# Designing an antibody Fv against SoxY

The target is the sulfur oxidation protein SoxY from Pseudomonadota.

Target sequence: MKISRPTLDEAINSFTSGASVREGRVKFEISPLVENGNAVPVSVEVESPMTATDHVKRIALFNERNPQADVVVFYLGPRSGRARVSTRIRLAASQTVVALAETSDGAFWSARAKVIVTLAACIEDISQQ

Starting antibody, numbered sequentially along each chain: VH: QVQLQESGPGLVKPSETLSLTCTVSGFSLSNRTWHWVRQAPGKGLEWLGVINSEGYTLYNTPFTSRLTISVDTSKNQFSLKLSSVTAADTAVYYCARLSDNDPPHWGQGTLVTVSS VL: EIVLTQSPDFQSVTPKEKVTITCRASQSVSDDLHWYQQKPDQSPKLLIKHASTLESGIPSRFSGSGSGTDFTLTINSLEAEDAATYYCQQDDEVPYTFGQGTKLEIK

This is the structural model for those sequences.
């Protein structure tokens, strides 16, 4: 029996160990309609002073419908200056992507974006190797 | 303050092309999707299609042969053309910004009547 | 395409009573289900986003619940100005689709 991919909510809940997630503080930039899902640019910035006592510890990206639950995690500290990360992700279909930030007080903040993809990425389901 | 305003002829003859423009003020077209939705008199809402500022489109299946949505970023506008219209295309046409990251914004709608 | 079926199509309701409108999706839309209110000659107005989140400026008598395929809009104490047609809408996948609408009238 194959192990099914966790849902978006399950992946987020596992990452937060069940802690609540609030919307806000996260500025998530991703094109809402793309032709090519193979390399979709994303940028995440989190409102934070980035001081020793008040900073962002982690920024994570979750996808809804890729064959793998690709959890990309960035680790930050107060010396990072700005809580901003940029990367490219693959999207196998039109789906919701969630950007999640953990702050130094242990709180979690999120933003979501729905991306429409006209030409889906070719992504192999590694779980079936 | 974001505003969307539909403009174009309110009367179109059968077999001709319905043409509408949505003018967006207070917000750039970039990094958002821009939608057309219509509502025949006394009927429900019907999603027609979407465009982004780069000109990529998706259309609802019944309209793929007749519908063209286009964008003019220099004027901050996007447009709809529906060819070969019949009485069944009589509706109020709305343009809209429908994005998870923003509150939705709808134009006030414009009635287009298809009649001889 | 995802079909959204609302119930009831029409309801006549006494002010201050509780009103429940349901929306069923033909396949899961997770929480990508939104509720709109439309009054005559007006554009649709968003009430509830993502199944249960009240939009800013909407009275707290409105609430939403559900996930997956079964969703509910509740008006806890109906006001006269709530006479309108209500639509559920999904944006889980394109084409975006709307329910057929529920018309509420005040007795």
């Amino acid at each position: 029996m194959k192990i099914s991919r966790p849902t978006l909510d399950e992946a987020i809940n596992s990452f937060t160990s069940g802690a609540s997630v609030r919307e806000g503080r996260v500025k998530f930039e991703i094109s809402p309609l793309v032709e090519n899902g193979n390399a979709v640019p994303v940028s995440v910035e989190v409102e934070s002073p980035m001081t020793a006592t008040d900073h962002v510890k982690r920024i994570a990206l979750f996808n809804e419908r890729n064959p793998q639950a690709d959890v990309v995690v960035f680790y930050l500290g107060p010396r990072s200056g700005r809580a901003r990360v940029s990367t490219r992700i693959r999207l196998a279909a039109s789906q919701t992507v969630v950007a999640l930030a953990e702050t130094s007080d242990g709180a979690f903040w999120s933003a979501r974006a729905k991306v429409i993809v006209t030409l889906a990425a070719c992504i192999e389901d590694i779980s079936q190797q | 303050q974001v505003q969307l305003q539909e403009s174009g002829p309110g009367l179109v003859k059968p077999s001709e092309t319905l043409s509408l423009t949505c003018t967006v003020s207070g917000f750039s077209l970039s990094n958002r999707t821009w939608h057309w939705v219509r509502q025949a008199p006394g009927k429900g809402l019907e999603w027609l299609g979407v465009i982004n500022s780069e000109g990529y489109t998706l259309y609802n299946t019944p309209f793929t042969s007749r519908l063209t949505i286009s964008v003019d970023t220099s004027k901050n506008q996007f447009s709809l053309k529906l060819s070969s219209v019949t009485a069944a295309d009589t509706a109020v046409y709305y343009c809209a910004r429908l994005s998870d990251n923003d509150p939705p914004h709808w134009g006030q709608g414009t009635l287009v009547t298809v009649s001889s | 395409e995802i079909v959204l079926t609302q119930s009831p199509d029409f309801q006549s309701v006494t002010p201050k009573e509780k009103v429940t409108i349901t929306c069923r999706a033909s396949q899961s839309v997770s929480d990508d289900l939104h509720w709109y209110q439309q009054k005559p000659d007006q554009s649709p107005k968003l009430l509830i986003k993502h199944a249960s989140t009240l939009e800013s400026g909407i009275p707290s008598r409105f609430s939403g619940s559900g996930s997956g395929t079964d969703f509910t809009l509740t008006i806890n104490s109906l006001e006269a100005e709530d006479a309108a047609t209500y639509y559920c809408q999904q944006d889980d996948e394109v084409p975006y689709t709307f329910g057929q609408g529920t018309k509420l009238e005040i007795k």

All structures and binding effects here are computed estimates, which only experiments could confirm.

## 1. What does heavy-chain N101I do?

It is predicted to diminish binding relative to the starting design. Asn101 in CDR-H3 only grazes target Phe28, Arg112 and Ala113, yet with isoleucine the antibody cannot be placed reliably. Such light contacts do not explain the loss.

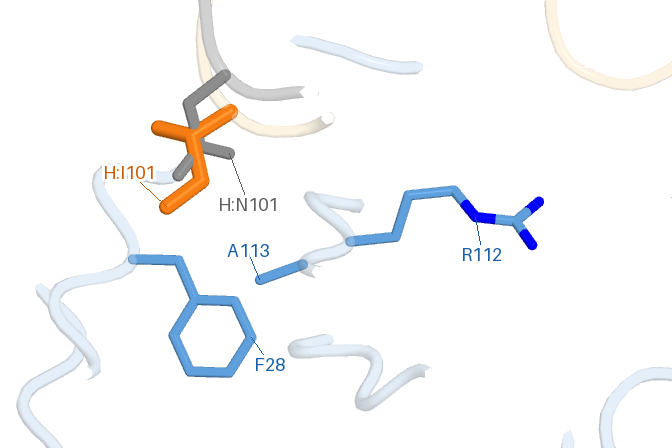
Heavy-chain N101I beside target Phe28, Arg112 and Ala113, with the old side chain gray, the new one orange and target residues blue. Here and below, any dashes link polar atoms that lie close in one sampled model; the discussion ignores those that don't recur across predictions.

## 2. How does heavy-chain P104T with light-chain D32E+D91R+V94T fare?

Predicted affinity falls, and no dependable pose emerges. In the current lead, light-chain Asp32 forms salt bridges with target Arg112 and Lys114, light-chain Asp91 contacts Lys114, and light-chain Val94 rests against target Ile116. Heavy-chain Pro104 makes no lasting contact. Arginine beside Lys114 could cause repulsion, though its effect is not isolated.

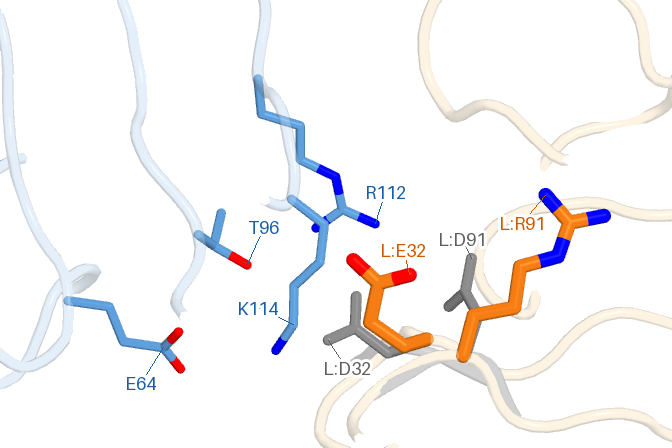
Light-chain D32E+D91R near target Glu64, Arg112 and Lys114.

## 3. What happens with heavy-chain T33S+L58Q and light-chain D92Q+Y96V?

This candidate scores below the current lead, with an uncertain binding mode. Beforehand, heavy-chain Thr33 meets target Pro32, and heavy-chain Leu58 covers target Ile116 and Thr118. Light-chain Asp92 pairs with target Arg65, while light-chain Tyr96 skims target Lys114 and Ile116. Smaller or more polar replacements may weaken the packing.

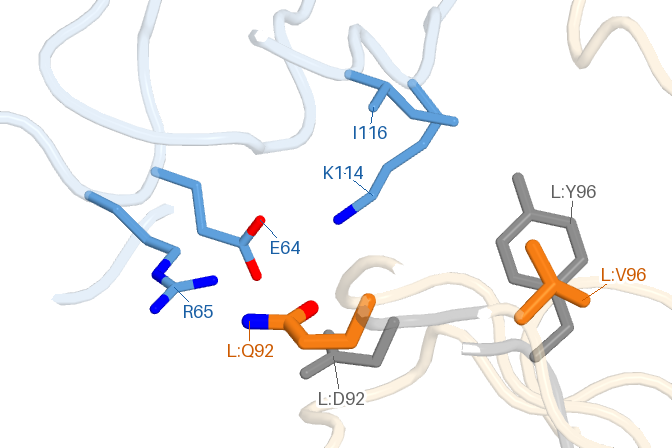
Light-chain D92Q+Y96V with target Glu64, Arg65, Lys114 and Ile116.

## 4. What is the effect of light-chain V94A?

The antibody is predicted to bind worse, and its placement becomes unclear. Val94 in CDR-L3 lies against target Ile116. Alanine lacks valine's branches, so it probably reaches too little of that hydrophobic side chain.

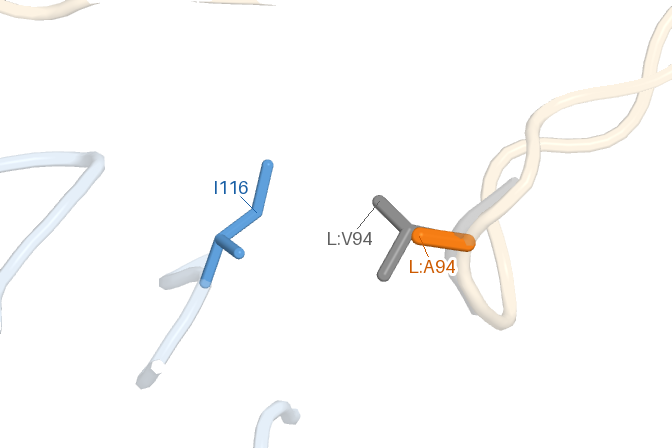
Light-chain V94A next to target Ile116.

## 5. How does heavy-chain R32L+V50I+L58S with light-chain H50R compare?

Predicted affinity is lower, with no trustworthy pose. Heavy-chain Arg32 and Val50 originally make only glancing contacts, whereas heavy-chain Leu58 sits on target Ile116 and Thr118, and light-chain His50 on target Arg112. Serine offers less packing surface, and the new arginine might repel Arg112; either could contribute.

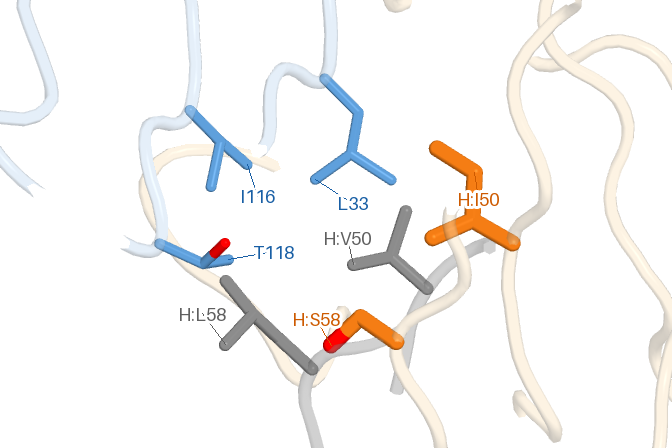
Heavy-chain V50I+L58S near target Leu33, Ile116 and Thr118.

## 6. What comes of heavy-chain L58N+D100Y?

Predicted affinity is about unchanged, so the starting design stays. Heavy-chain Asn58 keeps target Thr118 but releases Ile116, which heavy-chain Val50 and light-chain Tyr96 now cover. Heavy-chain Tyr100 loses aspartate's hydrogen bond to the target Lys114 backbone, and polar links to target Glu35 and Arg112 also disappear. The new packing may offset these losses.

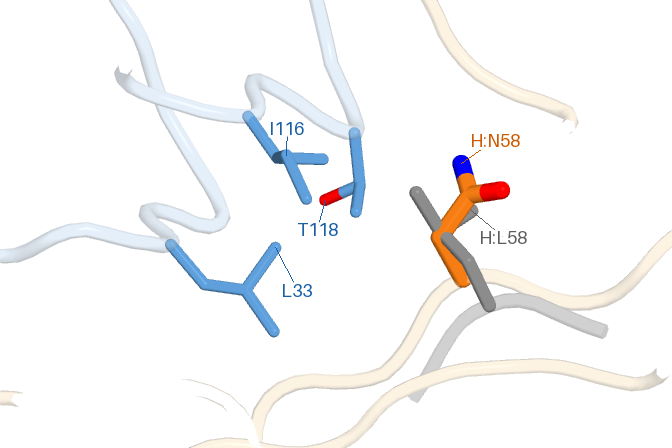
Heavy-chain L58N with target Leu33, Ile116 and Thr118.

## 7. What about heavy-chain T33I+I51V with light-chain S30G+E93K?

These changes are predicted to diminish binding and leave the pose unresolved. Of the original residues, only heavy-chain Thr33 packs closely, against target Pro32; the others brush target Leu33, Glu64 and Arg65. Isoleucine may fit poorly beside the proline, but the cause cannot be singled out.

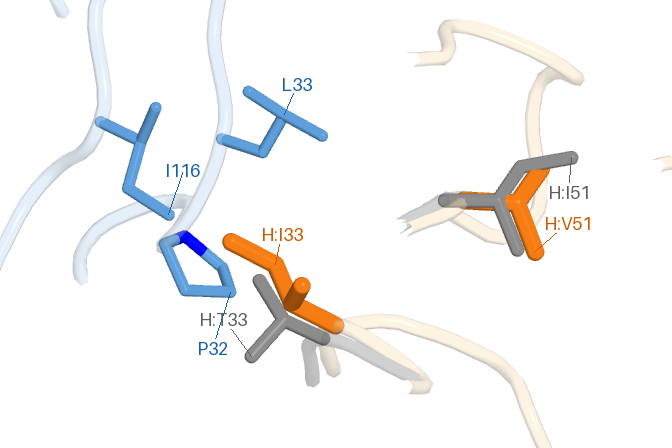
Heavy-chain T33I+I51V laid onto the earlier design's pose, beside target Pro32, Leu33 and Ile116.

## 8. How does heavy-chain T33V+N101T fare?

It scores below the current lead and has no reliable pose. Valine resembles threonine in shape but lacks its hydroxyl, so size alone may not suffice beside target Pro32. Alternatively, losing heavy-chain Asn101 may be responsible, since replacing it alone is also unfavorable.

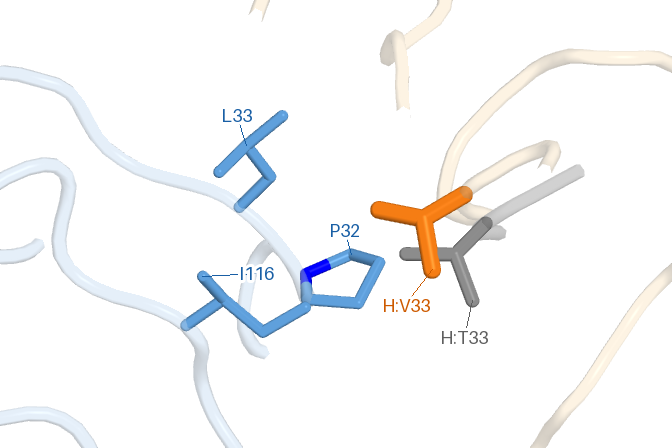
Heavy-chain T33V near target Pro32, Leu33 and Ile116.

## 9. What does heavy-chain N52D do?

The candidate scores about level with the current lead and is not kept. Asn52 in CDR-H2 nestles against target Leu33 and hydrogen-bonds to its backbone. Aspartate, which lacks the amide's hydrogen-bond donor, bonds instead to target Ser94 in a different pose. One arrangement apparently substitutes for the other.

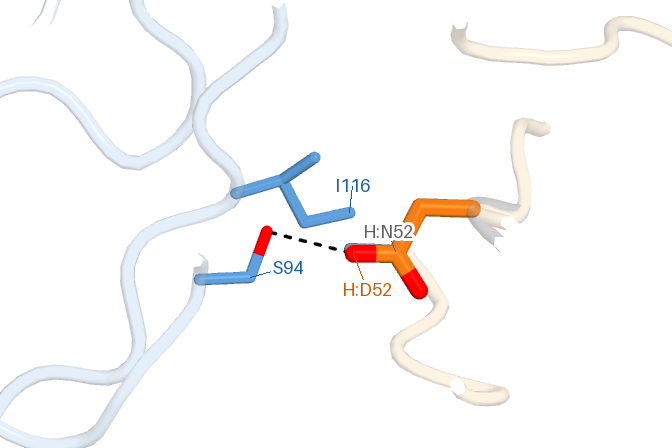
Heavy-chain N52D near target Ser94 and Ile116, with the old binder laid onto the new pose.

## 10. What happens with heavy-chain N31G+L58Y?

Predicted affinity rises, and this candidate becomes the current lead. Heavy-chain Gly31, like asparagine before it, only grazes target Pro32. Heavy-chain Tyr58 retains target Thr118 but leaves Ile116. As the pose shifts, heavy-chain Val50 settles against target Leu33, and light-chain Asp91 gains a salt bridge with target Lys114.

Hydrogen bonds from the heavy chain to target Glu35 and the Lys114 backbone are lost, as is light-chain Asp31's salt bridge with target Arg112. The larger aromatic ring may encourage a better overall fit, although glycine's flexibility could also matter.

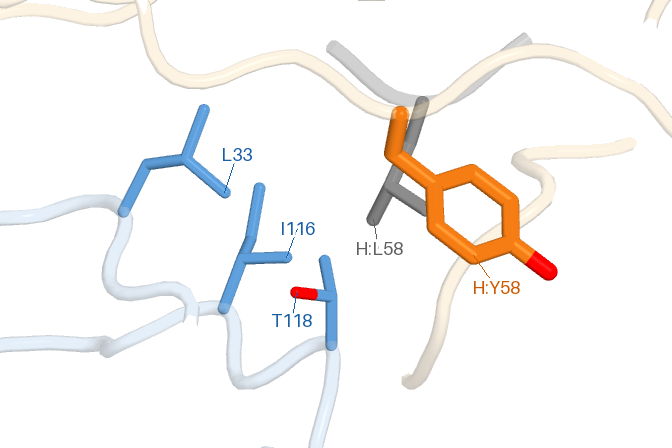
Heavy-chain L58Y beside target Leu33, Ile116 and Thr118.

## 11. How does heavy-chain Y56F with light-chain D32A+D91N+V94K compare?

It is predicted to bind far worse, with no credible pose. In the current lead, light-chain Asp32 and Asp91 both form salt bridges with target Lys114, and both replacements are neutral. Lysine also puts a charge where light-chain Val94 meets target Ile116, while heavy-chain Tyr56, against target Leu33 and Glu35, loses its hydroxyl. Disrupting charge pairing and hydrophobic packing together plausibly explains the large drop.

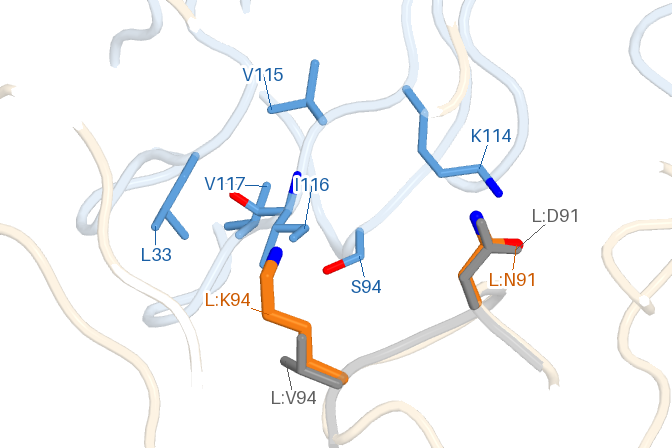
Light-chain D91N+V94K laid onto the earlier design's pose, near target residues including Lys114 and Ile116.

## 12. What is the effect of heavy-chain T33G+I51T?

Predicted affinity falls. Without a side chain, heavy-chain Gly33 scarcely reaches target Pro32, while heavy-chain position 51 stays marginal to target Leu33. The pose shifts, restoring contacts with target Arg112 and the Lys114 backbone but losing heavy-chain Val50's packing and light-chain Asp91's salt bridge. Reduced support at Pro32 may underlie this exchange.

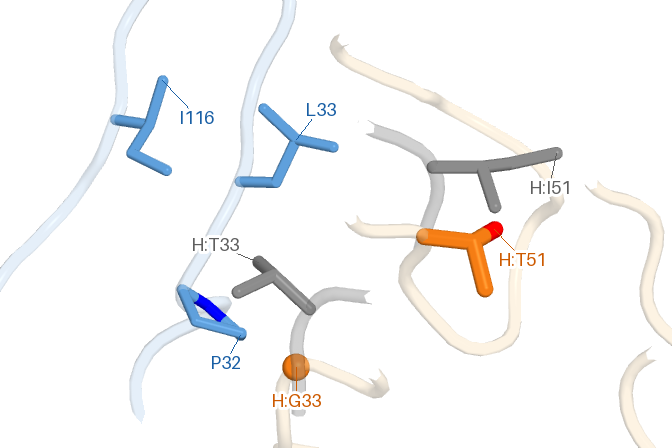
Heavy-chain T33G+I51T with target Pro32, Leu33 and Ile116.

## 13. What comes of heavy-chain N52S+Y56K+S99D+D100V?

The combination is predicted to boost binding and is carried forward. Heavy-chain Ser52 gives up the backbone hydrogen bond to target Leu33 but fits against both Pro32 and Leu33. Heavy-chain Lys56 keeps the Leu33 contact and, despite its positive charge, loses target Glu35. In CDR-H3, Asp99 newly brushes target Lys114, while Val100 loses aspartate's contact with it.

In the shifted pose, heavy-chain Thr33 gains target Ile116 and light-chain Val94 gains target Thr118, while heavy-chain Val50 leaves Leu33 and light-chain Asp32 loses its bridge to Lys114. The redistributed packing may help, but no single change can take the credit.

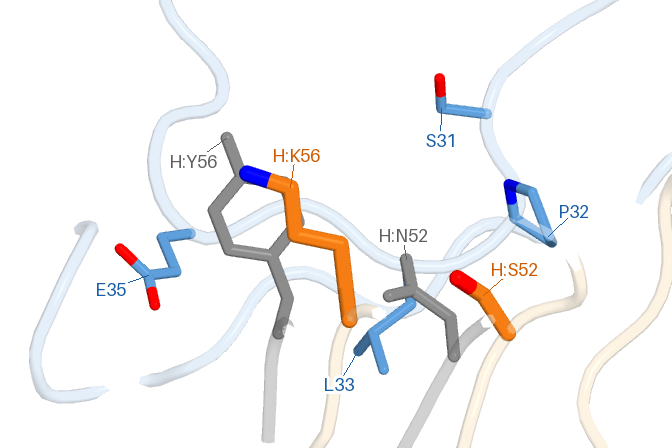
Heavy-chain N52S+Y56K near target Ser31, Pro32, Leu33 and Glu35.

## 14. What does light-chain D92Q do?

It scores above the current lead and is kept. Asp92 in CDR-L3 forms a salt bridge with target Arg65, whereas glutamine only skims target Arg65 and Ser94. Light-chain Asp31 takes over the pairing with Arg65. Removing one charge may ease crowding among the antibody's aspartates near target Glu64. The same change appears in candidate 3, where its companions or the different background may mask a benefit.

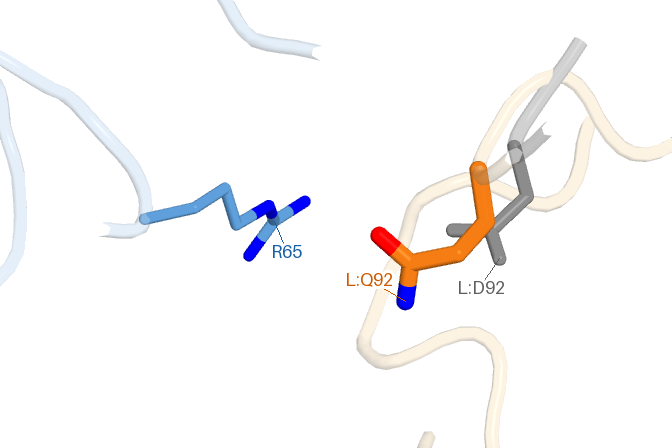
Light-chain D92Q beside target Arg65.

## Which design comes out best?

Candidate 14 is predicted to bind far better than the starting design, with moderate confidence in its modelled interface. It carries heavy-chain N31G+N52S+Y56K+L58Y+S99D+D100V and light-chain D92Q.

Final sequence: VH: QVQLQESGPGLVKPSETLSLTCTVSGFSLSGRTWHWVRQAPGKGLEWLGVISSEGKTYYNTPFTSRLTISVDTSKNQFSLKLSSVTAADTAVYYCARLDVNDPPHWGQGTLVTVSS VL: EIVLTQSPDFQSVTPKEKVTITCRASQSVSDDLHWYQQKPDQSPKLLIKHASTLESGIPSRFSGSGSGTDFTLTINSLEAEDAATYYCQQDQEVPYTFGQGTKLEIK

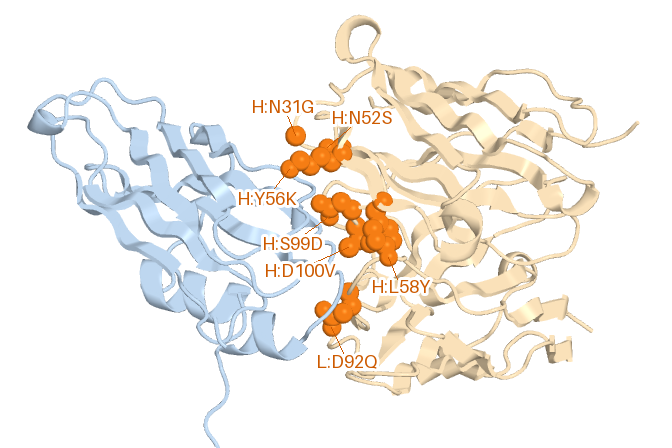
The whole final complex, with the target pale blue, the antibody pale orange and side chains that differ from the start as orange spheres.

## What does SoxY want from a binder?

The predictions favor close packing on target Pro32, Leu33, Ile116 and Thr118. Heavy-chain Thr33 and light-chain Val94 supply compact, branched side chains, joined on the heavy chain by small Ser52, long Lys56 and aromatic Tyr58, which arrive only in combinations. Heavy-chain Glu54 adds a hydrogen bond to target Ser31.

They also favor well-placed acidic partners for the target's basic residues: light-chain Asp91 and heavy-chain Asp99 at Lys114, and light-chain Asp31 and Asp32 at Arg65. With target Glu64 nearby, neutral glutamine is preferred over aspartate at light-chain position 92.

The clearest changes to avoid are light-chain V94A and heavy-chain N101I, each unfavorable alone. Replacing heavy-chain Thr33 or light-chain Asp32 and Asp91 also accompanies lower predicted affinity every time, though always alongside other changes.